# Side-chain replacements in a minibinder for a tetratricopeptide repeat protein

The target is a tetratricopeptide repeat-containing protein from Balneolaceae.

Target sequence: MSSRISTLAQKVKDHPDDSFYKFALALEMLKIGETSKARVLFEAIRNSDPDYVGVYYHLAKLYEGLDENKKALDTYKEGIKVAEAQNDNHTKSELSGALLNLEIEMDEQS

Starting binder sequence: SLIEEFKRALKENLVEARDILREIAESGPPSYADYRELEDALLNVYVDEDNEEDDEADSEMYDLMAEAIRALRRQ

Folding the sequences together gives this model.
């Protein structure tokens, strides 16, 4: 386990109410192929801190990679609503683009 | 901009990078796009360095990033 992962794991333990540490750790888990651990961390953020708008793109992309397209669609849509409520047009645009691409892919598969 | 200065400092001088990140945390990032860029710089560029002597620097940098995000979310 890298020292960076150990540091972030301790930060998550010491600051359970701060979603940044879970988010940073989840990205480290993705880098080393621990997709299941990354999923647990992202889902924890979404459940405890749904206004942490950064989580939605990564969680939805993770669901796409797992071929869980319905969850990916729902996650993108939820993130768009959160970004809109925060007047975050950049994030809303990114999520909307990713949602459209997934919808096109799903239509091509049917 | 402070984010561009932070990205430069990450490559050259970690003490300077911490000072810049502290300034960002005190004033808050100006937008979520800037927050995303700051986050990416810290978690992707800084992470690629394999240096055990940076454990305390890593800890402080993560704490400063968390503070910058809290500042953005408060305002």
């Amino acid at each position: 386990m890298s020292s960076r992962i150990s540091t972030l794991a301790q930060k998550v333990k010491d600051h359970p109410d701060d979603s940044f540490y879970k988010f940073a750790l989840a990205l480290e888990m993705l880098k080393i192929g621990e997709t299941s651990k990354a999923r647990v961390l992202f889902e924890a953020i979404r459940n405890s801190d749904p206004d942490y708008v950064g989580v939605y793109y990564h969680l939805a992309k993770l669901y796409e990679g797992l071929d869980e397209n319905k969850k990916a669609l729902d996650t993108y849509k939820e993130g768009i609503k959160v970004a809109e409520a925060q007047n975050d047009n950049h994030t809303k645009s990114e999520l909307s683009g990713a949602l459209l691409n997934l919808e096109i892919e799903m239509d091509e598969q049917s | 901009s402070l984010i561009e200065e932070f990205k430069r400092a990450l490559k050259e001088n970690l003490v300077e990078a911490r000072d810049i990140l502290r300034e960002i945390a005190e004033s808050g990032p100006p937008s979520y796009a800037d927050y995303r860029e700051l986050e990416d710089a810290l978690l992707n560029v800084y992470v690629d360095e394999d240096n055990e002597e940076d454990d305390e620097a890593d800890s402080e940098m993560y704490d400063l990033m968390a503070e910058a995000i809290r500042a953005l979310r408060r305002q």

All structures here are computed models of the two proteins together, and every binding outcome is predicted rather than measured.

What does D55M, in the binder's fourth helix, do to the starting design? Predicted binding is greatly improved, and this design becomes the running best. The aspartate hydrogen-bonds to target S3, whereas methionine packs against it. Binder E49 also settles against S3, while binder I69 loses its packing on target F20. This spot seems to suit a flexible, nonpolar side chain better than an acid, which is costly to shield from water.

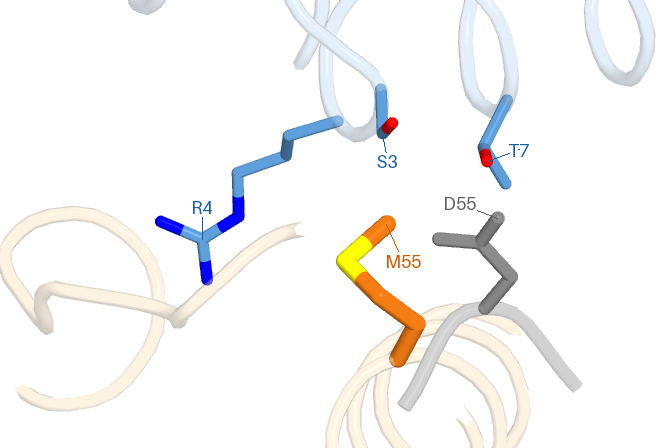
D55M beside target S3, R4 and T7, with the old side chain in gray, the new one in orange and target residues in blue. Only one of the repeated predictions is pictured each time, with dashes for its possible hydrogen bonds; some don't hold up in repeat predictions, and the text doesn't count them.

How does the binder fare with E49G, in the loop before its fourth helix? Predicted binding is sharply reduced, so E49 stays. The glutamate rests against target S3, but with glycine the binder has no reliable placement on the target. Losing that contact and loosening the loop could both contribute.

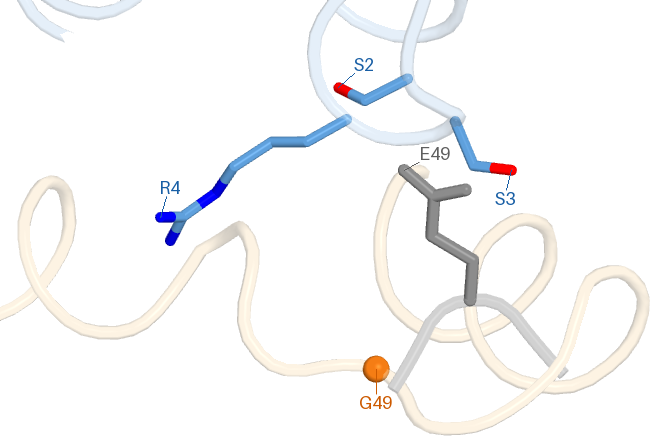
E49G, overlaid on the running best's pose, near target S2, S3 and R4.

What about A71E, in the fourth helix? Predicted binding is essentially unchanged, and the replacement is not kept. Neither alanine nor glutamate makes a consistent contact with the target, which probably explains why the added charge matters so little.

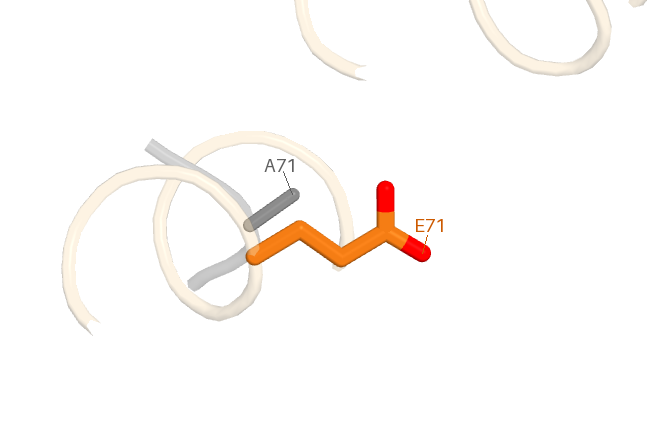
A71E, with no target residue near enough to be drawn.

What happens with L43W, in the third helix? It is predicted to diminish binding severely, and leucine remains. L43 fits against target A24 and L27, and its backbone hydrogen-bonds to target K31. The tryptophan design yields no dependable model of the complex. A likely reading is that this hydrophobic patch has room for leucine but not for a broad, rigid double ring.

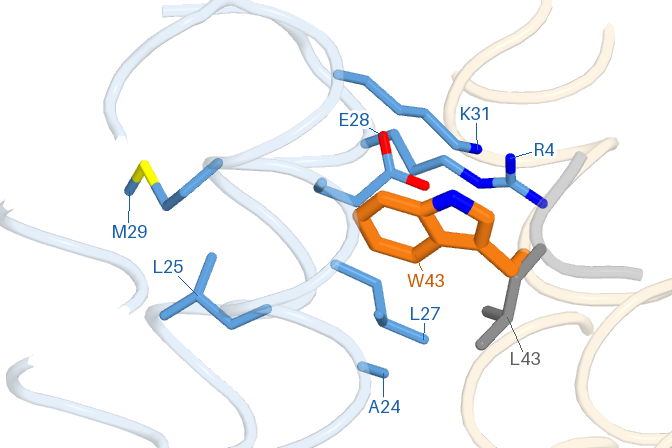
L43W, overlaid on the running best's pose, among target R4, A24, L25, L27, E28, M29 and K31.

What is the effect of D63S, in the middle of the fourth helix? Predicted binding is reduced, so the running best keeps D63. The aspartate forms a salt bridge with target K11 and a hydrogen bond with target Y21. Serine hydrogen-bonds to both but is neutral, which suggests that the negative charge itself is valuable beside the lysine.

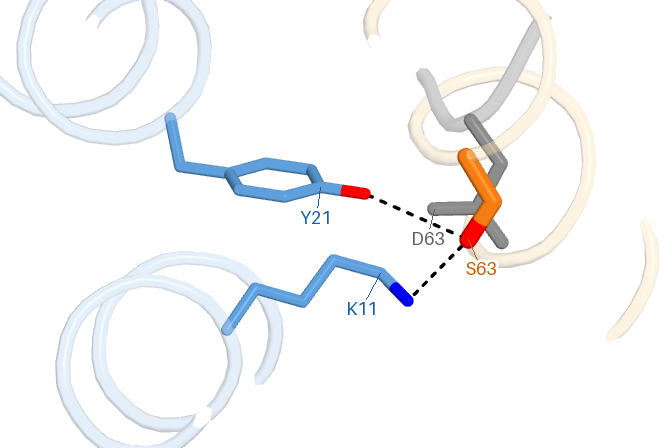
D63S with target K11 and Y21.

How does Y35F, in the third helix, compare? It leaves predicted binding about the same, and tyrosine is retained. Y35 only grazes target F20 and Y52, while phenylalanine packs against F20. In this design, trading the hydroxyl for somewhat closer aromatic contact appears to be an even exchange.

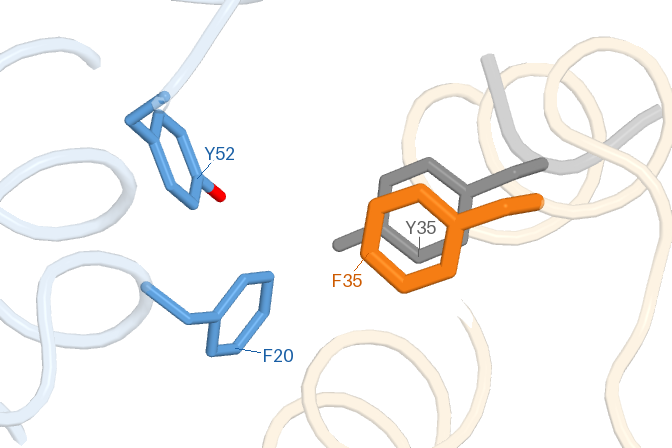
Y35F with target F20 and Y52.

What comes of R73M, near the end of the fourth helix? This replacement is predicted to diminish binding and is set aside. Arginine makes a salt bridge with target D49 and lies against target Y52. Methionine packs against target D51 and Y52, and binder I69 also gains contact with Y52. That packing apparently falls short of making up for the lost charge pair.

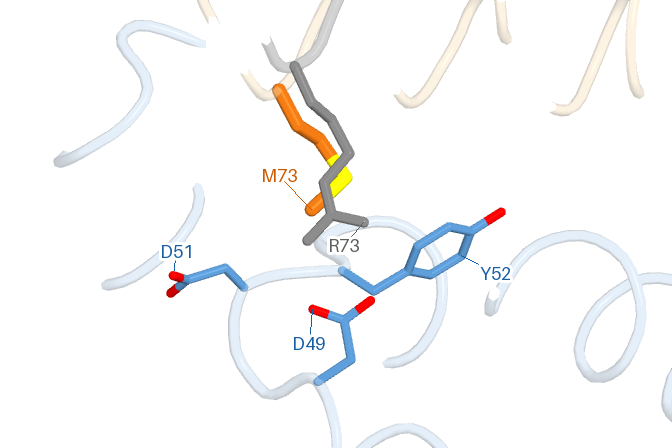
R73M with target D49, D51 and Y52.

And R73I, at the same position? Predicted binding is roughly unchanged from the running best, which keeps its arginine. Isoleucine also gives up the salt bridge, but touches target Q86 as well as D51 and Y52. Elsewhere, binder Y62 meets target T7 and binder I69 meets Y52. The bridge therefore looks dispensable when there is enough packing to compensate.

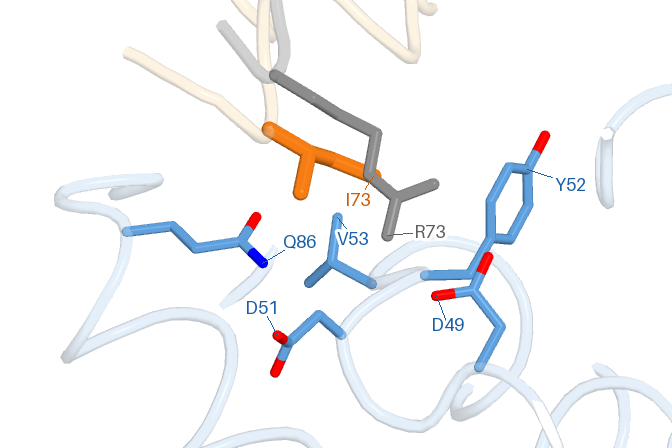
R73I with target D49, D51, Y52, V53 and Q86.

What does M55E do, back in the early part of the fourth helix? Predicted binding is greatly reduced, and methionine stays. M55 sits against target S3, which glutamate hardly reaches despite its similar length. With both aspartate and glutamate far behind methionine, the likely preference here is for an uncharged packing surface, and length alone is not enough.

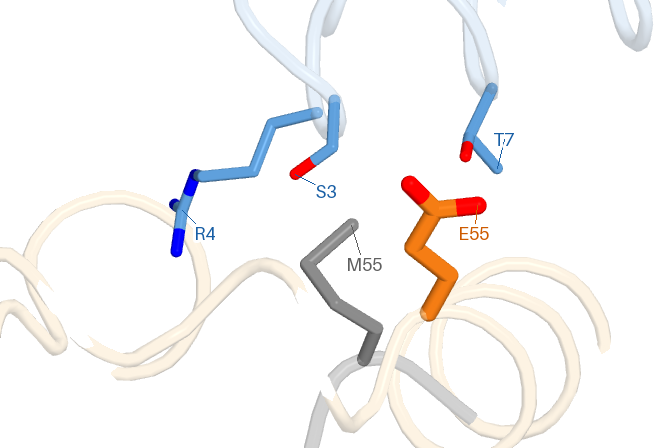
M55E with target S3, R4 and T7.

How does the binder respond to I69Y, in the fourth helix? The replacement is predicted to boost binding, and it joins M55 in the running best. Isoleucine only brushes target F20 and Y52. Tyrosine packs against target D49 and Y52 and hydrogen-bonds to D49, so its ring and hydroxyl seem well matched to a patch that is both aromatic and acidic.

Other contacts shift too. Binder Y35 gains a hydrogen bond to target Y52, binder Y32 moves from target D88 to Q86, and binder A33 picks up D88. Backbone hydrogen bonds from binder L43 and V45 to target K31 and R4, respectively, are lost.

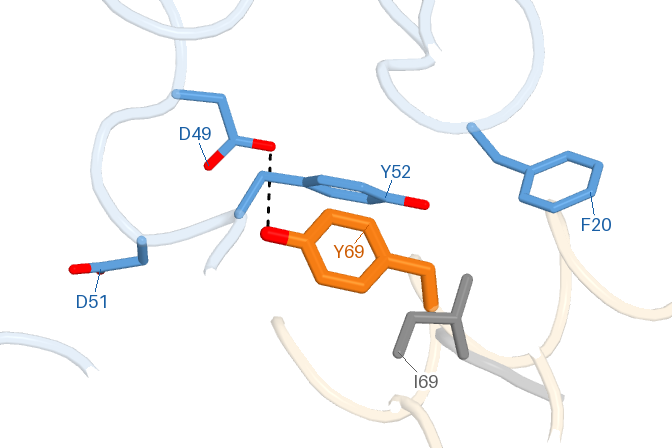
I69Y with target F20, D49, D51 and Y52.

What follows from Y69G at that same site? Predicted binding is reduced, so the tyrosine carries forward. Glycine keeps none of the contacts with target D49 and Y52, and binder Y35 loses its hold on Y52 as well. Backbone hydrogen bonds form to target R4 and K31 but evidently do not compensate, which supports a direct role for the tyrosine side chain.

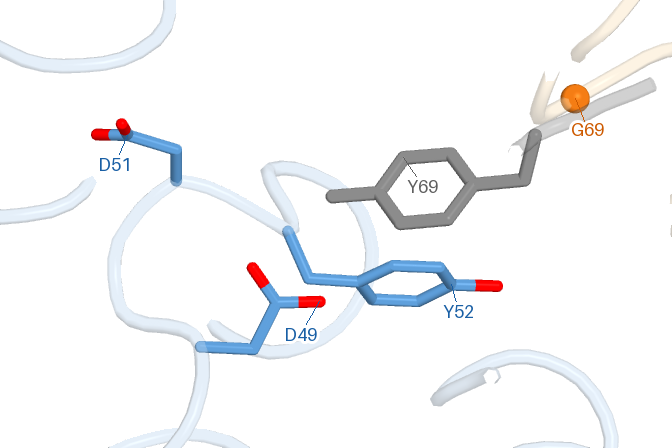
Y69G with target D49, D51 and Y52.

Where does A66W, in the fourth helix, leave the design? It is predicted to diminish binding, and alanine is kept. A66 nestles against target F20 and Y21. Tryptophan contacts target H15, D18 and Y21 and hydrogen-bonds to D18, but leaves F20. Binder R70 loses its salt bridge with D18, and binder E49 its packing against target S2. The large ring may displace better interactions than it supplies.

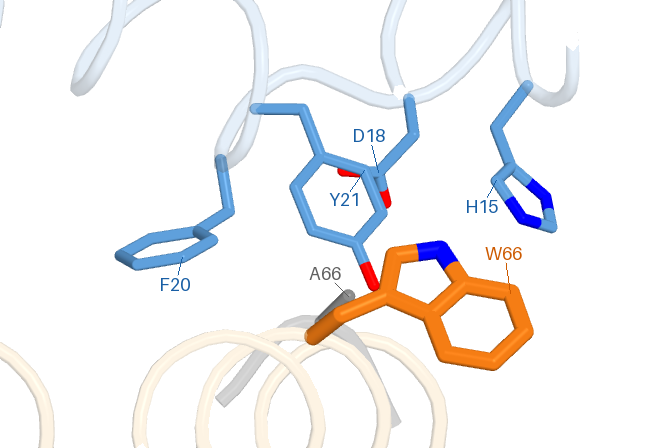
A66W with target H15, D18, F20 and Y21.

What is the result of R36L, in the third helix? Predicted binding is reduced, and R36 remains. Arginine lies along target V53 and G54 and forms a salt bridge with target E94, while leucine retains only V53. Binder A33 also parts from target D88, and the binder's loop contacts rearrange. Arginine's reach and charged tip may both help, though this design cannot separate them.

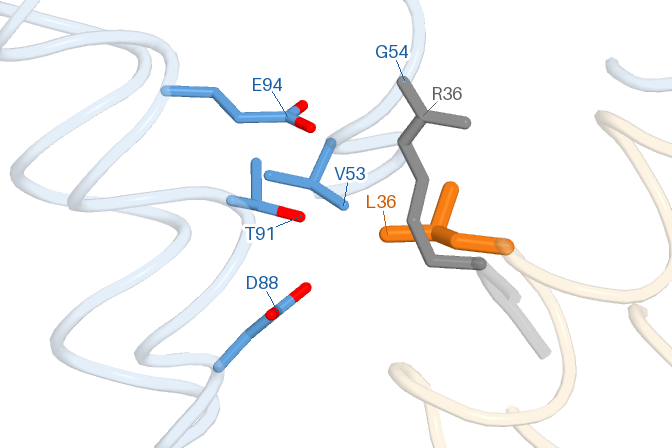
R36L with target V53, G54, D88, T91 and E94.

How does Y62R, in the fourth helix, turn out? Predicted binding is about unchanged, and the running best keeps tyrosine. Y62 hydrogen-bonds to target R4 and packs against target L8 and F20. Arginine touches R4 and F20, bringing two positive charges close together, and the salt bridge between binder R36 and target E94 disappears. These changes look unfavorable, so the contacts do not explain the result.

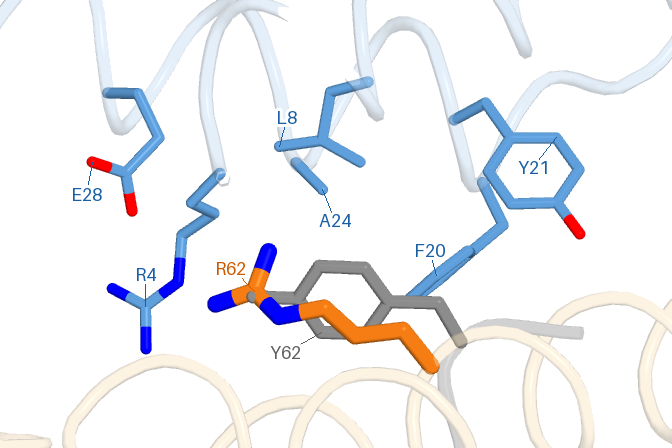
Y62R with target R4, L8, F20, Y21, A24 and E28.

What happens with D58L, one turn earlier in that helix? Predicted binding is improved, making this design the running best. The aspartate's salt bridge with target R4 gives way to leucine packing against the same residue. Binder R36 gains a hydrogen bond to target T91, and the backbones of binder L43 and V45 regain theirs to target K31 and R4. An exposed salt bridge competes with water, and arginine also offers surface for packing, so a neutral neighbor may let the interface settle more favorably.

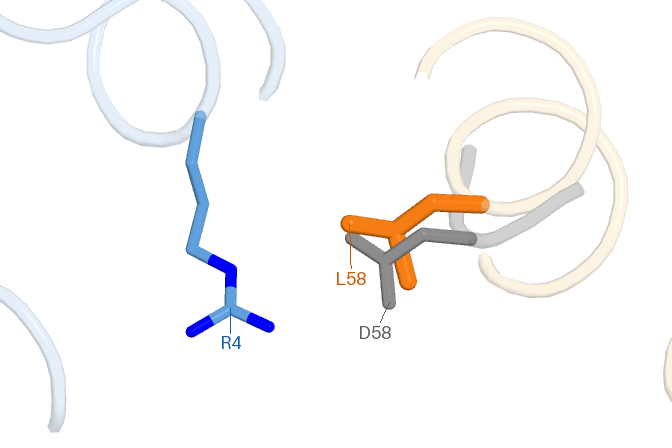
D58L with target R4.

What about A66Q, further along the fourth helix? Predicted binding holds about level, and alanine stays. Glutamine preserves the contacts with target F20 and Y21, adds one with target D18 and hydrogen-bonds to the backbone of F20. Unlike tryptophan, it leaves binder R70's salt bridge intact, which may be why it is tolerated, although its extra contacts bring no clear gain.

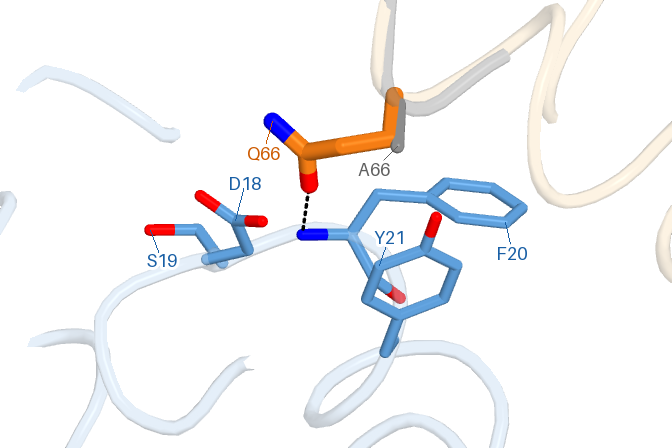
A66Q with target D18, S19, F20 and Y21.

How does L58Q, in the same helix, compare with the running best? Predicted binding is essentially unchanged, and leucine is retained. Glutamine hydrogen-bonds to target R4 where leucine packs against it. Binder E49 gains a salt bridge with R4, while the hydrogen bonds that arrived with D58L are lost. Since leucine and glutamine do similarly well, their advantage over aspartate may lie in neutrality or shape more than in hydrophobicity.

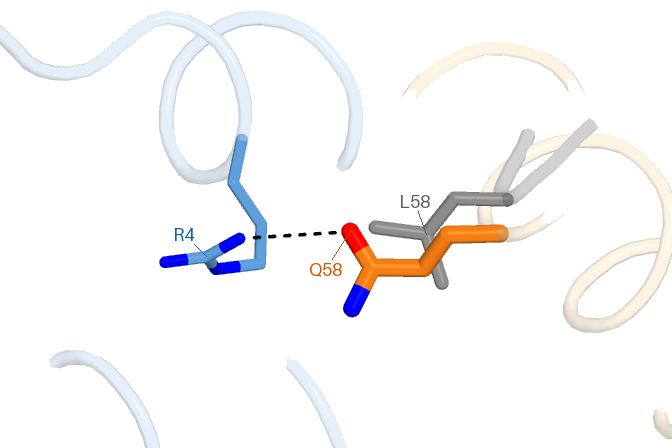
L58Q with target R4.

What does Y62L do, in the middle of the fourth helix? It leaves predicted binding about the same and is not carried forward. Leucine keeps the packing against target L8, K11 and F20, but gives up contact with target T7 and the hydrogen bond to target R4. Tyrosine, arginine and leucine all touch F20, suggesting that covering this surface matters more than having a ring or hydroxyl.

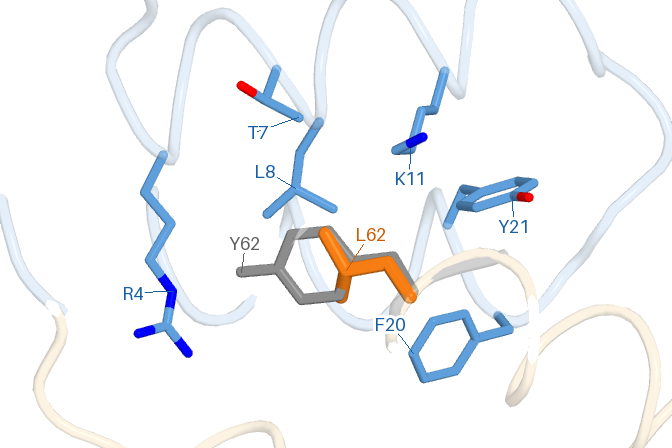
Y62L with target R4, T7, L8, K11, F20 and Y21.

The best design overall carries D55M, D58L and I69Y. Its predicted binding is greatly improved over the start, and its interface is modeled with confidence.

Its sequence: SLIEEFKRALKENLVEARDILREIAESGPPSYADYRELEDALLNVYVDEDNEEDMEALSEMYDLMAEAYRALRRQ

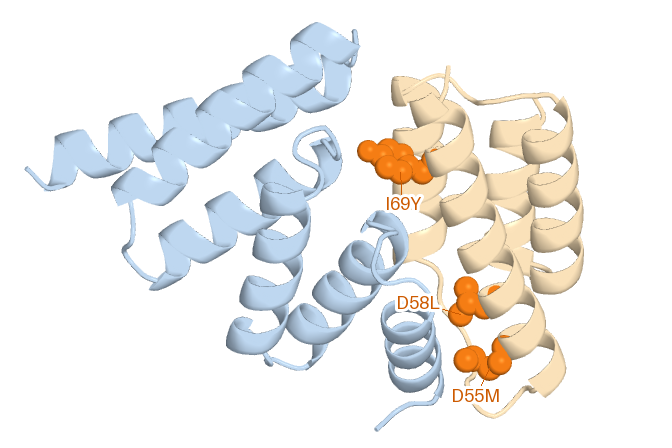
The whole final complex, with the target in pale blue, the binder in pale orange and the side chains that differ from the start as orange spheres.

Around target S3 and R4, the predictions favor a binder with methionine at 55, a neutral leucine or glutamine at 58, and glutamate retained in the loop at 49. They favor leucine at 43 against target A24 and L27, and tyrosine at 69 against target D49 and Y52. Charged side chains appear useful in particular places: aspartate at 63 beside target K11, and a long arginine at 36 across target V53 and G54. Position 73 accepts arginine or isoleucine, while 35, 62 and 71 tolerate the alternatives tried, and 66 takes alanine or glutamine.

The same predictions argue against acids at 55, aspartate at 58, tryptophan at 43 or 66, and glycine at 49 or 69, as well as serine at 63, leucine at 36 and methionine at 73. On this target, an added contact or salt bridge is no guarantee of better predicted binding, so each side chain is best judged together with what it does to its neighbors.